Changing a nanobody's side chains against a clostridial HPr domain

The target was an HPr domain-containing protein from Clostridia.

Target sequence: MIIKNVMLHSAEDLRQFMYQAMQSSEDIGVHTADGKIADAKSILGLMALDYTKPVKVVTEDSTFIKHISQWIVNDPE

Starting nanobody, numbered sequentially rather than by an antibody scheme: QLQLVESGGGLVQAGGSMRLSCAASRNLLIYYVGWHRQAPGKQRELVAKIYVDETVYADSVKGRFTISRDNTKNTVYLQMNSLKVEDTAVYYCAAEGGSSVPDYWGQGTQVTVSS

Here is the predicted structure of the unmutated complex.
Amino acid sequence: MIIKNVMLHSAEDLRQFMYQAMQSSEDIGVHTADGKIADAKSILGLMALDYTKPVKVVTEDSTFIKHISQWIVNDPE
Amino acid sequence: QLQLVESGGGLVQAGGSMRLSCAASRNLLIYYVGWHRQAPGKQRELVAKIYVDETVYADSVKGRFTISRDNTKNTVYLQMNSLKVEDTAVYYCAAEGGSSVPDYWGQGTQVTVSS
């Protein structure tokens, strides 16, 4: 299980992120510090999250993680 | 579809321990999974839930109950220690996605704590 903090700065980042998630055959979870969760393959779920801070991305798919590496950030303090 | 099957319920004396298991028919990675309980004459209440490594507990069970998961077995566990008579209830495994209301429920398992 791979967990990464991800910062998406724009609607375009979100669209590209979701495109990469849709290419994966694995489940990909996204969650925020306020406890909301989403399926990364669901646009309605993703749009309900707060992107003003990094979100946590959880998956078993290491190839997907490579494809989103531009948005991966270090753990915030 | 997600199927949830509880096991581990039964009769236990006050002060005792019991472990509940919830086996899922598929990966739980995109769900909060946990337990709700319903005592006679009371509303169903959240006991504990887990998403990845983030946990939520009812105040009444903090320090006594521990929720955990085994991702390799698609299974979530509730370790219940220092059991009290007021813990007597039917315990339901539940899974919730992005909403605050569980989408899937197990059949329930009776936990009875005798004094």
């Amino acid at each position: 299980m791979i967990i990464k903090n991800v910062m998406l700065h724009s609607a375009e980042d979100l669209r590209q992120f979701m495109y990469q998630a849709m290419q994966s055959s694995e489940d990909i979870g996204v969650h925020t510090a306020d406890g909301k969760i989403a399926d990364a393959k669901s646009i309605l779920g993703l749009m309900a999250l707060d992107y003003t801070k990094p979100v946590k991305v959880v998956t078993e798919d290491s190839t997907f993680i490579k494809h989103i590496s531009q948005w991966i950030v270090n753990d915030p303090e | 579809q997600l199927q949830l099957v509880e096991s581990g319920g039964g009769l236990v004396q006050a002060g005792g321990s019991m472990r509940l298991s919830c086996a899922a028919s598929r990966n739980l990675l995109i769900y909060y999974v946990g337990w709700h309980r319903q005592a006679p004459g009371k509303q169903r209440e959240l006991v504990a839930k887990i998403y990845v490594d983030e946990t939520v507990y009812a105040d009444s069970v903090k320090g006594r109950f521990t929720i955990s998961r085994d991702n390799t077995k698609n299974t979530v566990y509730l370790q219940m220690n220092s059991l009290k008579v007021e813990d007597t209830a039917v315990y339901y495994c539940a899974a919730e996605g992005g909403s605050s209301v569980p989408d899937y429920w197990g059949q329930g398992t009776q936990v009875t704590v005798s004094s």

All structures and effects on binding described here were computed, and none was measured.

The first step made two changes to the starting nanobody, L29I in CDR1 and G98R in CDR3. L29 rested against the target's D27, I28 and V58, while G98 only grazed the target's I37. Together the changes were predicted to destabilize the complex severely, and the starting design remained the running best. No reliable binding position emerged, so there were no new contacts to read. A long, charged arginine may have been hard to fit where glycine had been, but the two effects could not be separated.

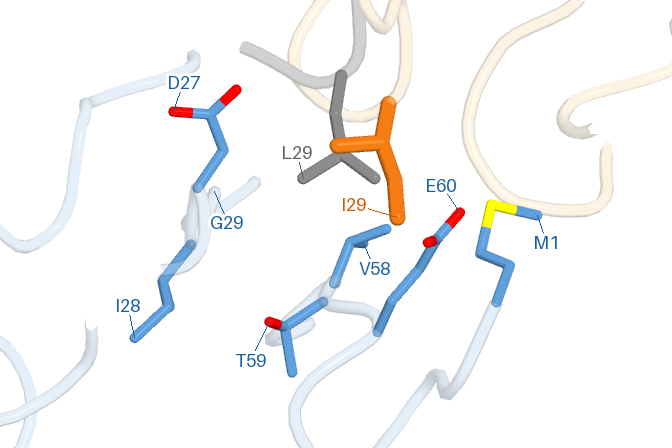
The binder's L29I near target D27, I28 and V58, with the old side chain in gray, the new one in orange and target residues in blue. Each close-up shows one of several predicted models, with close polar atoms joined by dashes; the text follows the consensus of the predictions, so the two can differ.

The second step tried Y32N in CDR1. The tyrosine lay against the target's G35 and I37 and made a hydrogen bond to the G35 backbone. This change was expected to hurt greatly and was set aside. The nanobody could no longer be placed on the target with confidence. Asparagine can form hydrogen bonds but is much shorter than tyrosine, so with these neighbors it may have been unable to hold the loop in place.

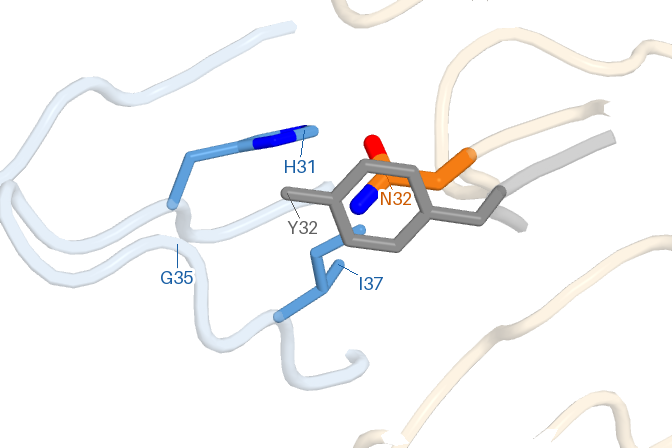
The binder's Y32N with target H31, G35 and I37.

Next came I30Y with Y32L, both in CDR1. I30 touched the target's D27 and D39, and Y32 had its contacts with target G35 and I37. By the score, the pair was far inferior to the running best, and its binding geometry was uncertain. Leucine has no side-chain group for hydrogen bonding, and a tyrosine ring at position 30 needs more room than isoleucine. Either could have contributed.

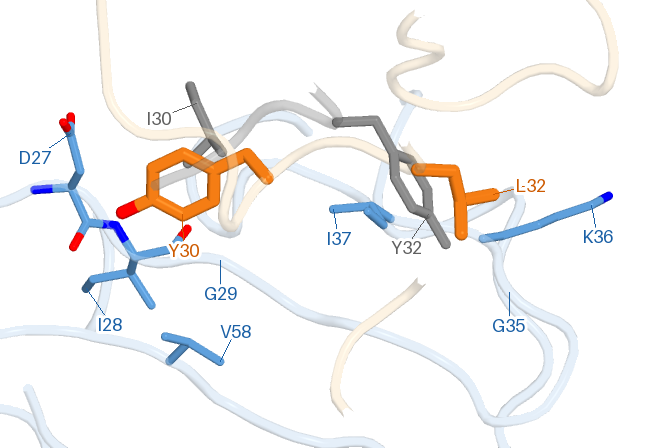
The binder's I30Y and Y32L among target D27, I28, G35 and I37.

The fourth step combined Y32W with S100D in CDR3. Y32 sat on target G35 and I37, whereas S100 had no lasting contact with the target. The combination was expected to hurt, though less than the earlier changes had, and it was dropped. It gave no dependable picture of the interface. Tryptophan may have preserved some of the benefit of an aromatic ring, but this step alone could not distinguish its effect from that of the added negative charge.

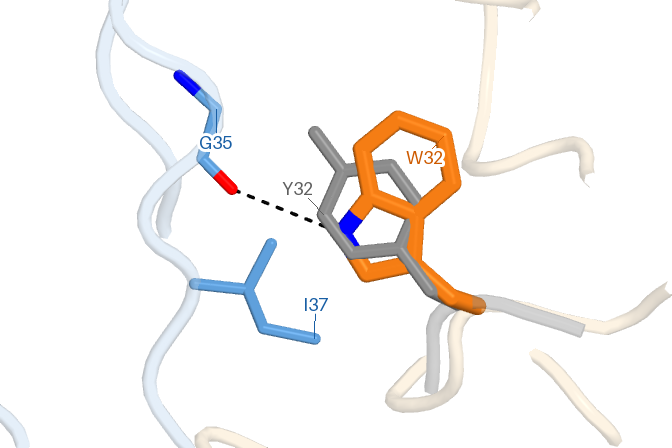
The binder's Y32W beside target G35 and I37.

The fifth step, Y31F, removed the hydroxyl from a CDR1 tyrosine that only brushed the target's I37. The predicted stability of the complex was essentially unchanged, so the running best kept Y31. Phenylalanine made the same glancing contact, which suggested that the hydroxyl added little to this interface.

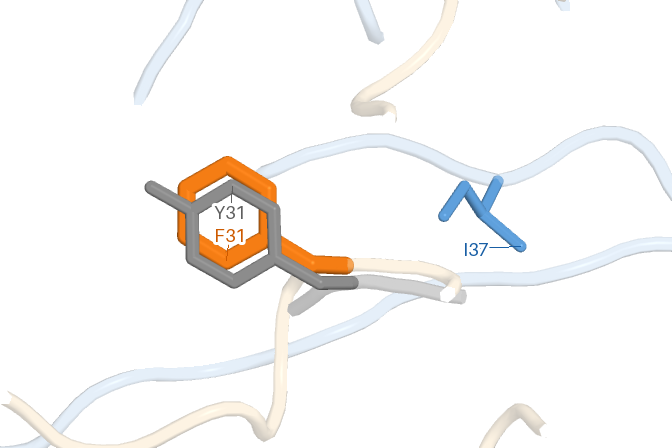
The binder's Y31F beside target I37.

In CDR2, the sixth step reversed a charge with E54K. The glutamate had formed a hydrogen bond with the target's H31. Lysine was predicted to destabilize the complex strongly and was not kept. No trustworthy arrangement of the two proteins was found. A plausible reading was that lysine, which cannot accept a hydrogen bond as glutamate does, gave up the link to H31 without finding a good substitute.

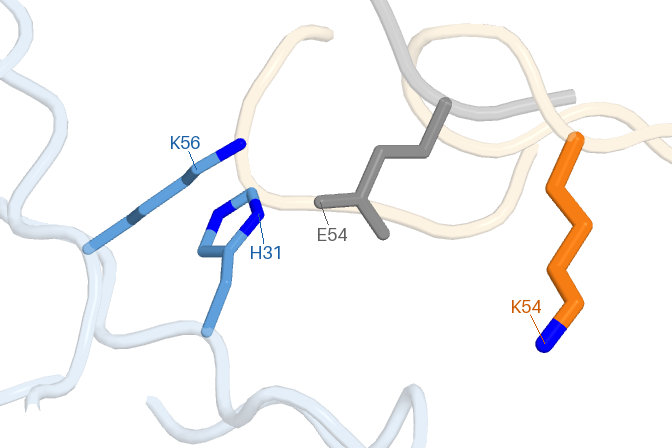
The binder's E54K near target H31 and K56.

The seventh step was Y32Q, again replacing the ring that covered target G35 and I37 and bonded to the G35 backbone. The variant scored as far inferior to the running best, and where it would sit was unclear. Glutamine reaches farther than asparagine, but an amide of either length seemed a poor substitute for tyrosine in the starting design.

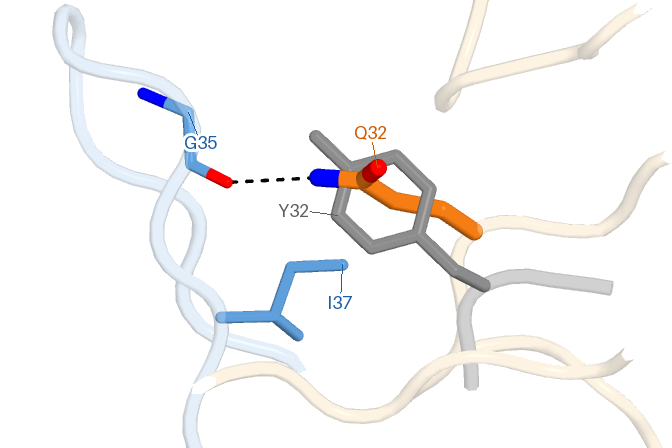
The binder's Y32Q with target G35 and I37.

The eighth step paired N27P in CDR1 with Y51E in CDR2. The binder's N27 made only faint contact with the target's D27, while Y51 leaned on target H31 and I37. These changes were expected to hurt badly, and neither was carried forward. With no well-defined complex to inspect, the cause stayed open. Proline could have restricted the loop's shape, or glutamate could have put a charge against the nonpolar side chain of I37.

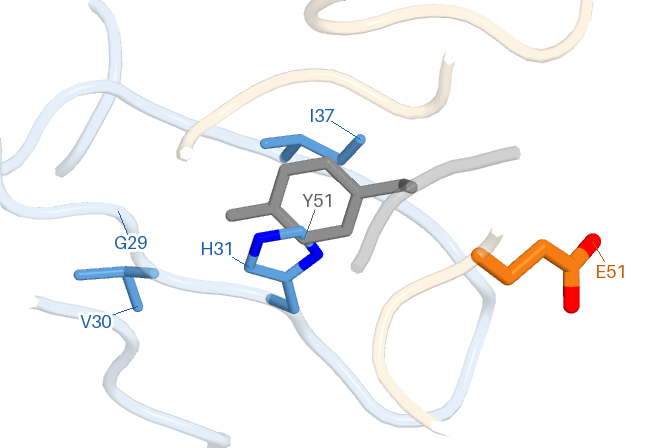
The binder's Y51E near target G29, V30, H31 and I37.

The ninth step made Y32W alone, exchanging the tyrosine on target G35 and I37 for a larger ring. It was inferior by the score, and the starting design stayed the running best. The binding position was again uncertain. Tryptophan was thus enough to give a loss like that of the fourth step without S100D, perhaps because its bulk and differently placed hydrogen-bond donor fitted the site poorly.

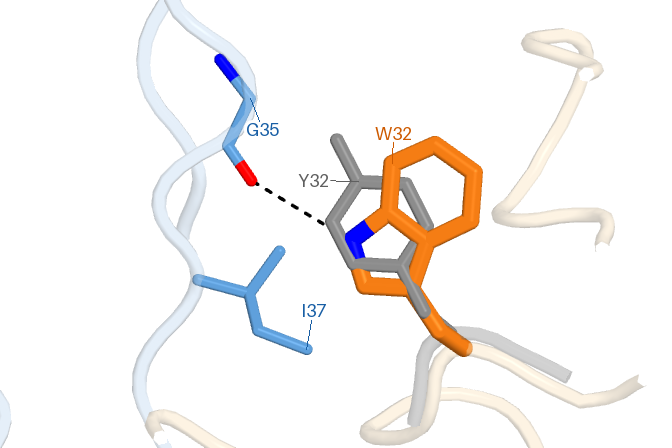
The binder's Y32W as a single change, with target G35 and I37.

The tenth step tried E54R, replacing the glutamate that bonded to the target's H31. This change was predicted to stabilize the complex, and the variant became the running best. R54 made a hydrogen bond to the backbone of target A33 and lay against G35. Positive charge alone was an unlikely explanation, since lysine had fared so poorly. Arginine's longer reach and flat guanidinium group, which offers several hydrogen-bond donors, probably suited this stretch of backbone better.

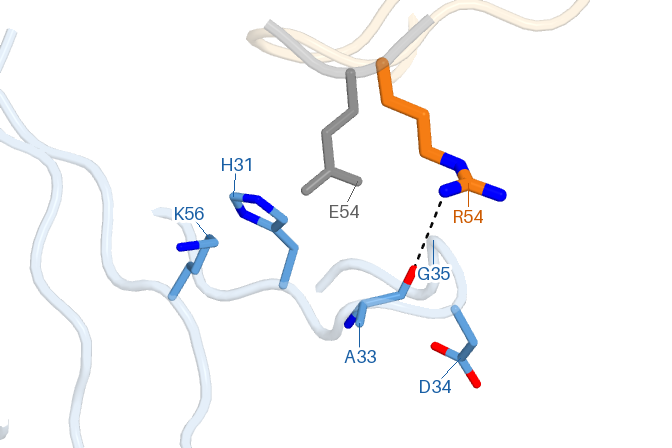
The binder's E54R with target H31, A33, D34, G35 and K56.

With R54 in place, the eleventh step introduced I30L at the residue that touched target D27 and D39. A large destabilization was predicted, and the running best kept I30. The variant had no convincing placement on the target. Leucine and isoleucine are the same size but branch at different carbons, so the loop appeared sensitive to shape here, at least with its existing neighbors.

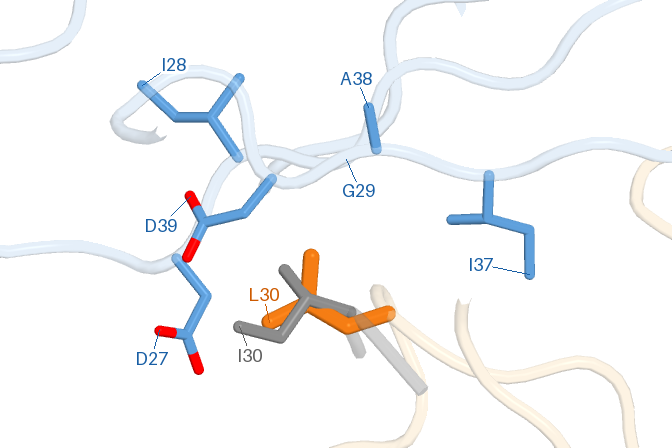
The binder's I30L near target D27, I37, A38 and D39.

The twelfth step repeated Y32N, now in the design carrying R54. Here Y32 bonded to the backbone of target G35 and touched I37. The change was expected to hurt and was not adopted, although this time the contacts could be read. N32 kept both of the tyrosine's interactions while the surrounding interface shifted. The binder's N27 gained a hydrogen bond to target D27, and the backbone of its L29 gained one to target H31. The binder's Y51 moved from target H31 and I37 to G35, and its I30 lost touch with target D27. The lost packing may have outweighed the new hydrogen bonds.

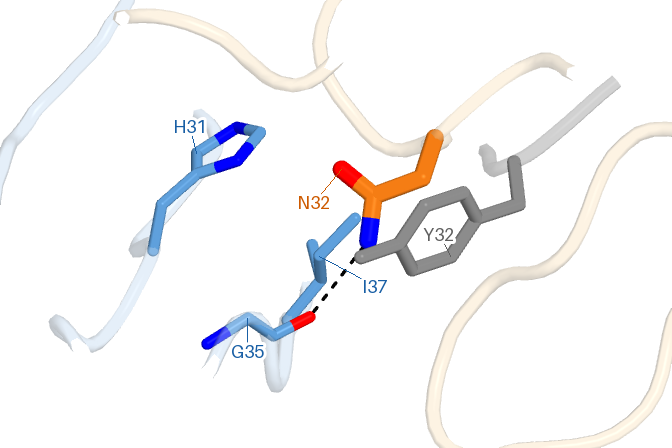
Y32N in the binder carrying R54, with target H31, G35 and I37.

The thirteenth step made G97S in CDR3, where the glycine just skimmed the target's I37. By the score it was on a par with the running best, which retained G97. Serine came lightly against target I37 and A38. There seemed to be room for a small side chain at this edge, but little for it to hold.

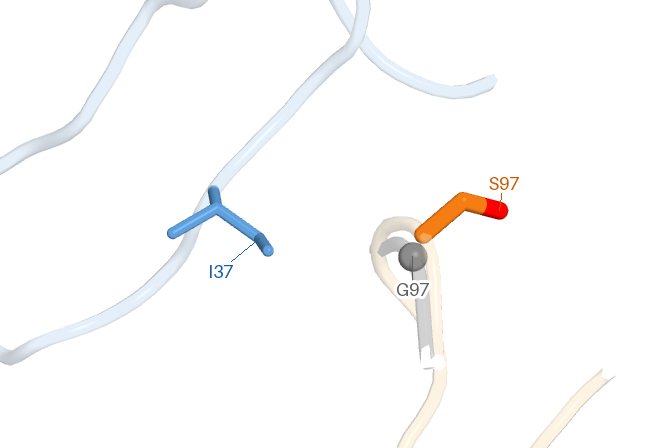
The binder's G97S beside target I37.

The fourteenth step applied I30L and Y32N together. In the running best, I30 touched target D27 and D39, while Y32 touched target I37 and bonded to the G35 backbone. The pair was predicted to stabilize the complex greatly, and both changes joined R54 in the new running best. L30 rested on target D39 alone, and N32 preserved the contacts with G35 and I37. The hydrogen bonds from binder N27 to target D27 and from the binder's L29 backbone to target H31 appeared again. The binder's Y51 once more left H31 and I37 for G35, and its R54 no longer lay against G35.

Each change had been expected to hurt when made alone in the same design, so the gain belonged to the combination. Possibly the smaller N32 let CDR1 settle into a new position that suited leucine's shape better than isoleucine's. The contacts closely resembled those with Y32N alone, however, and did not explain the size of the gain.

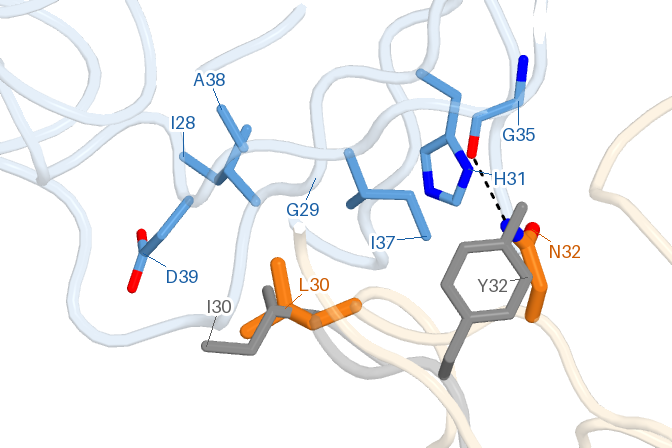
The binder's I30L and Y32N with target H31, G35, I37 and D39.

The fifteenth step made L29I in this altered loop. L29 now lay against target M1, V58 and T59, with its backbone bonded to target H31. The change was expected to help and was carried into the running best. I29 kept the backbone bond and the contacts with V58 and T59, and traded M1 for target D27 and I28. Branching closer to the backbone probably fitted this patch more snugly. The same change had been part of the unfavorable first step, but the nanobody had since changed elsewhere, so that loss still could not be assigned to G98R.

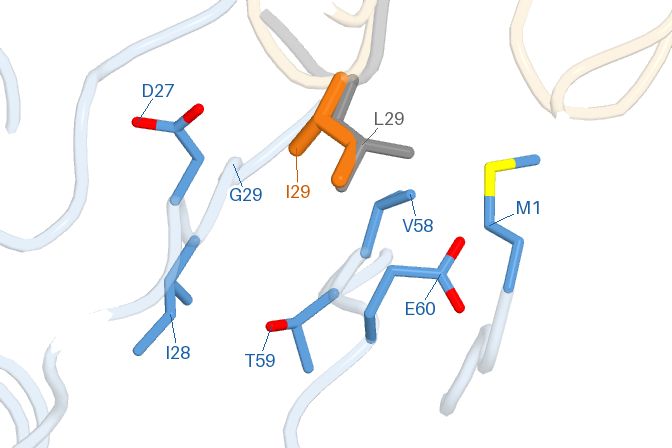
The binder's L29I among target M1, D27, I28, V58 and T59.

The sixteenth step combined V52H in CDR2 with G98A in CDR3. V52 nestled among target I3, H31, K56 and V58, while G98 had only marginal contact with target K36 and I37. The result was far inferior by the score, leaving the running best as it was. Its interface could not be modelled with confidence. A larger, more polar histidine may have crowded the valine's partly nonpolar site, though alanine could also have disturbed a loop shape that relied on glycine.

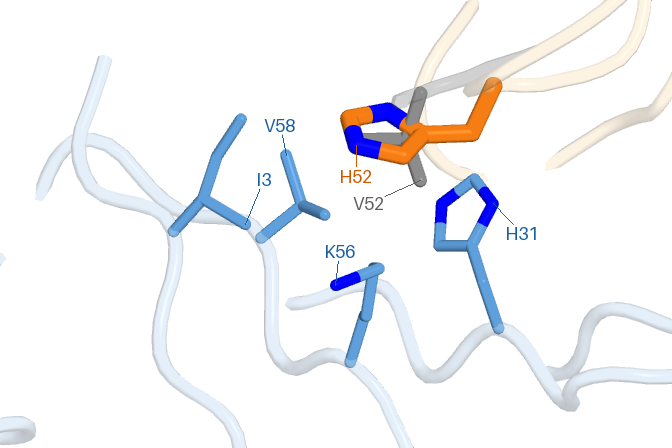
The binder's V52H among target I3, H31, K56 and V58.

The seventeenth step paired Y51I in CDR2 with E96Y in CDR3. Y51 lay on target G35, and E96 scarcely reached target I37. The changes were predicted to destabilize the complex heavily and were discarded. I51 had no consistent contact with the target, and Y96 still only grazed I37. Elsewhere, binder N32 lost its packing against target I37, and binder V52 came away from target V58. The Y51 ring may have helped to seat these residues, but neither change was tested alone.

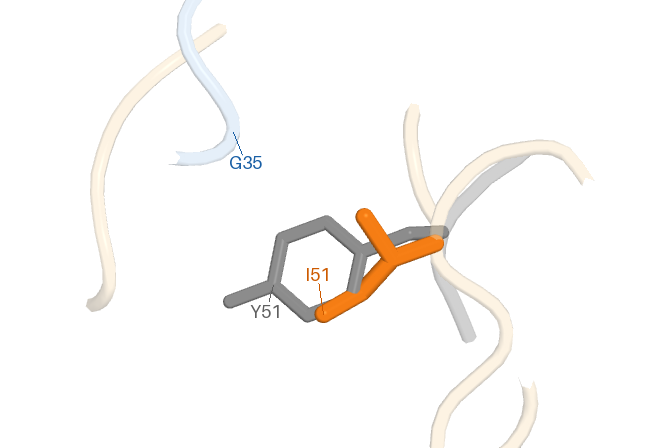
The binder's Y51I beside target G35.

The best design overall came from the fifteenth step. It carried L29I, I30L, Y32N and E54R, was far superior to the start by the score, and had a confidently predicted interface.

Final nanobody: QLQLVESGGGLVQAGGSMRLSCAASRNLILYNVGWHRQAPGKQRELVAKIYVDRTVYADSVKGRFTISRDNTKNTVYLQMNSLKVEDTAVYYCAAEGGSSVPDYWGQGTQVTVSS

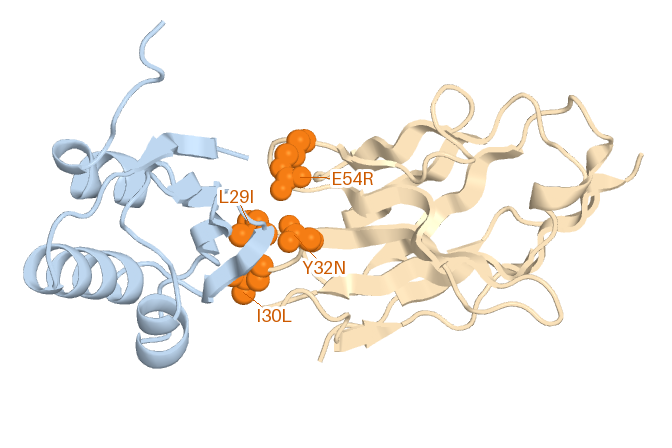
The whole final complex, with the target in pale blue, the binder in pale orange and the side chains changed by L29I, I30L, Y32N and E54R as orange spheres.

Against this target, the predictions favored an interface carried by CDR1 and CDR2. In CDR1 they favored a branched, nonpolar I29 against target D27, I28, V58 and T59, with its backbone bonded to target H31. They favored L30 and N32 as a pair, the leucine resting on target D39 and the short amide residue bonding to the G35 backbone beside I37. The binder's R26 and N27 met target D27 with a salt bridge and a hydrogen bond, respectively.

In CDR2, the favored design held a Y51 ring on target G35, a compact V52 among target I3, H31, K56 and V58, and an arginine at 54 reaching the backbone of target A33. Binder D53 formed a salt bridge with target K56, and framework N71 touched target M1, although these two, like R26, were never varied.

The predictions argued against lysine at binder position 54, glutamine or tryptophan at 32 in the starting loop, and either L30 or N32 without the other. Replacing N27, Y51 or V52, or combining Y30 with L32, also looked risky, though only on the evidence of paired changes. CDR3 stayed at the fringe of the interface, and no step that altered it was expected to help.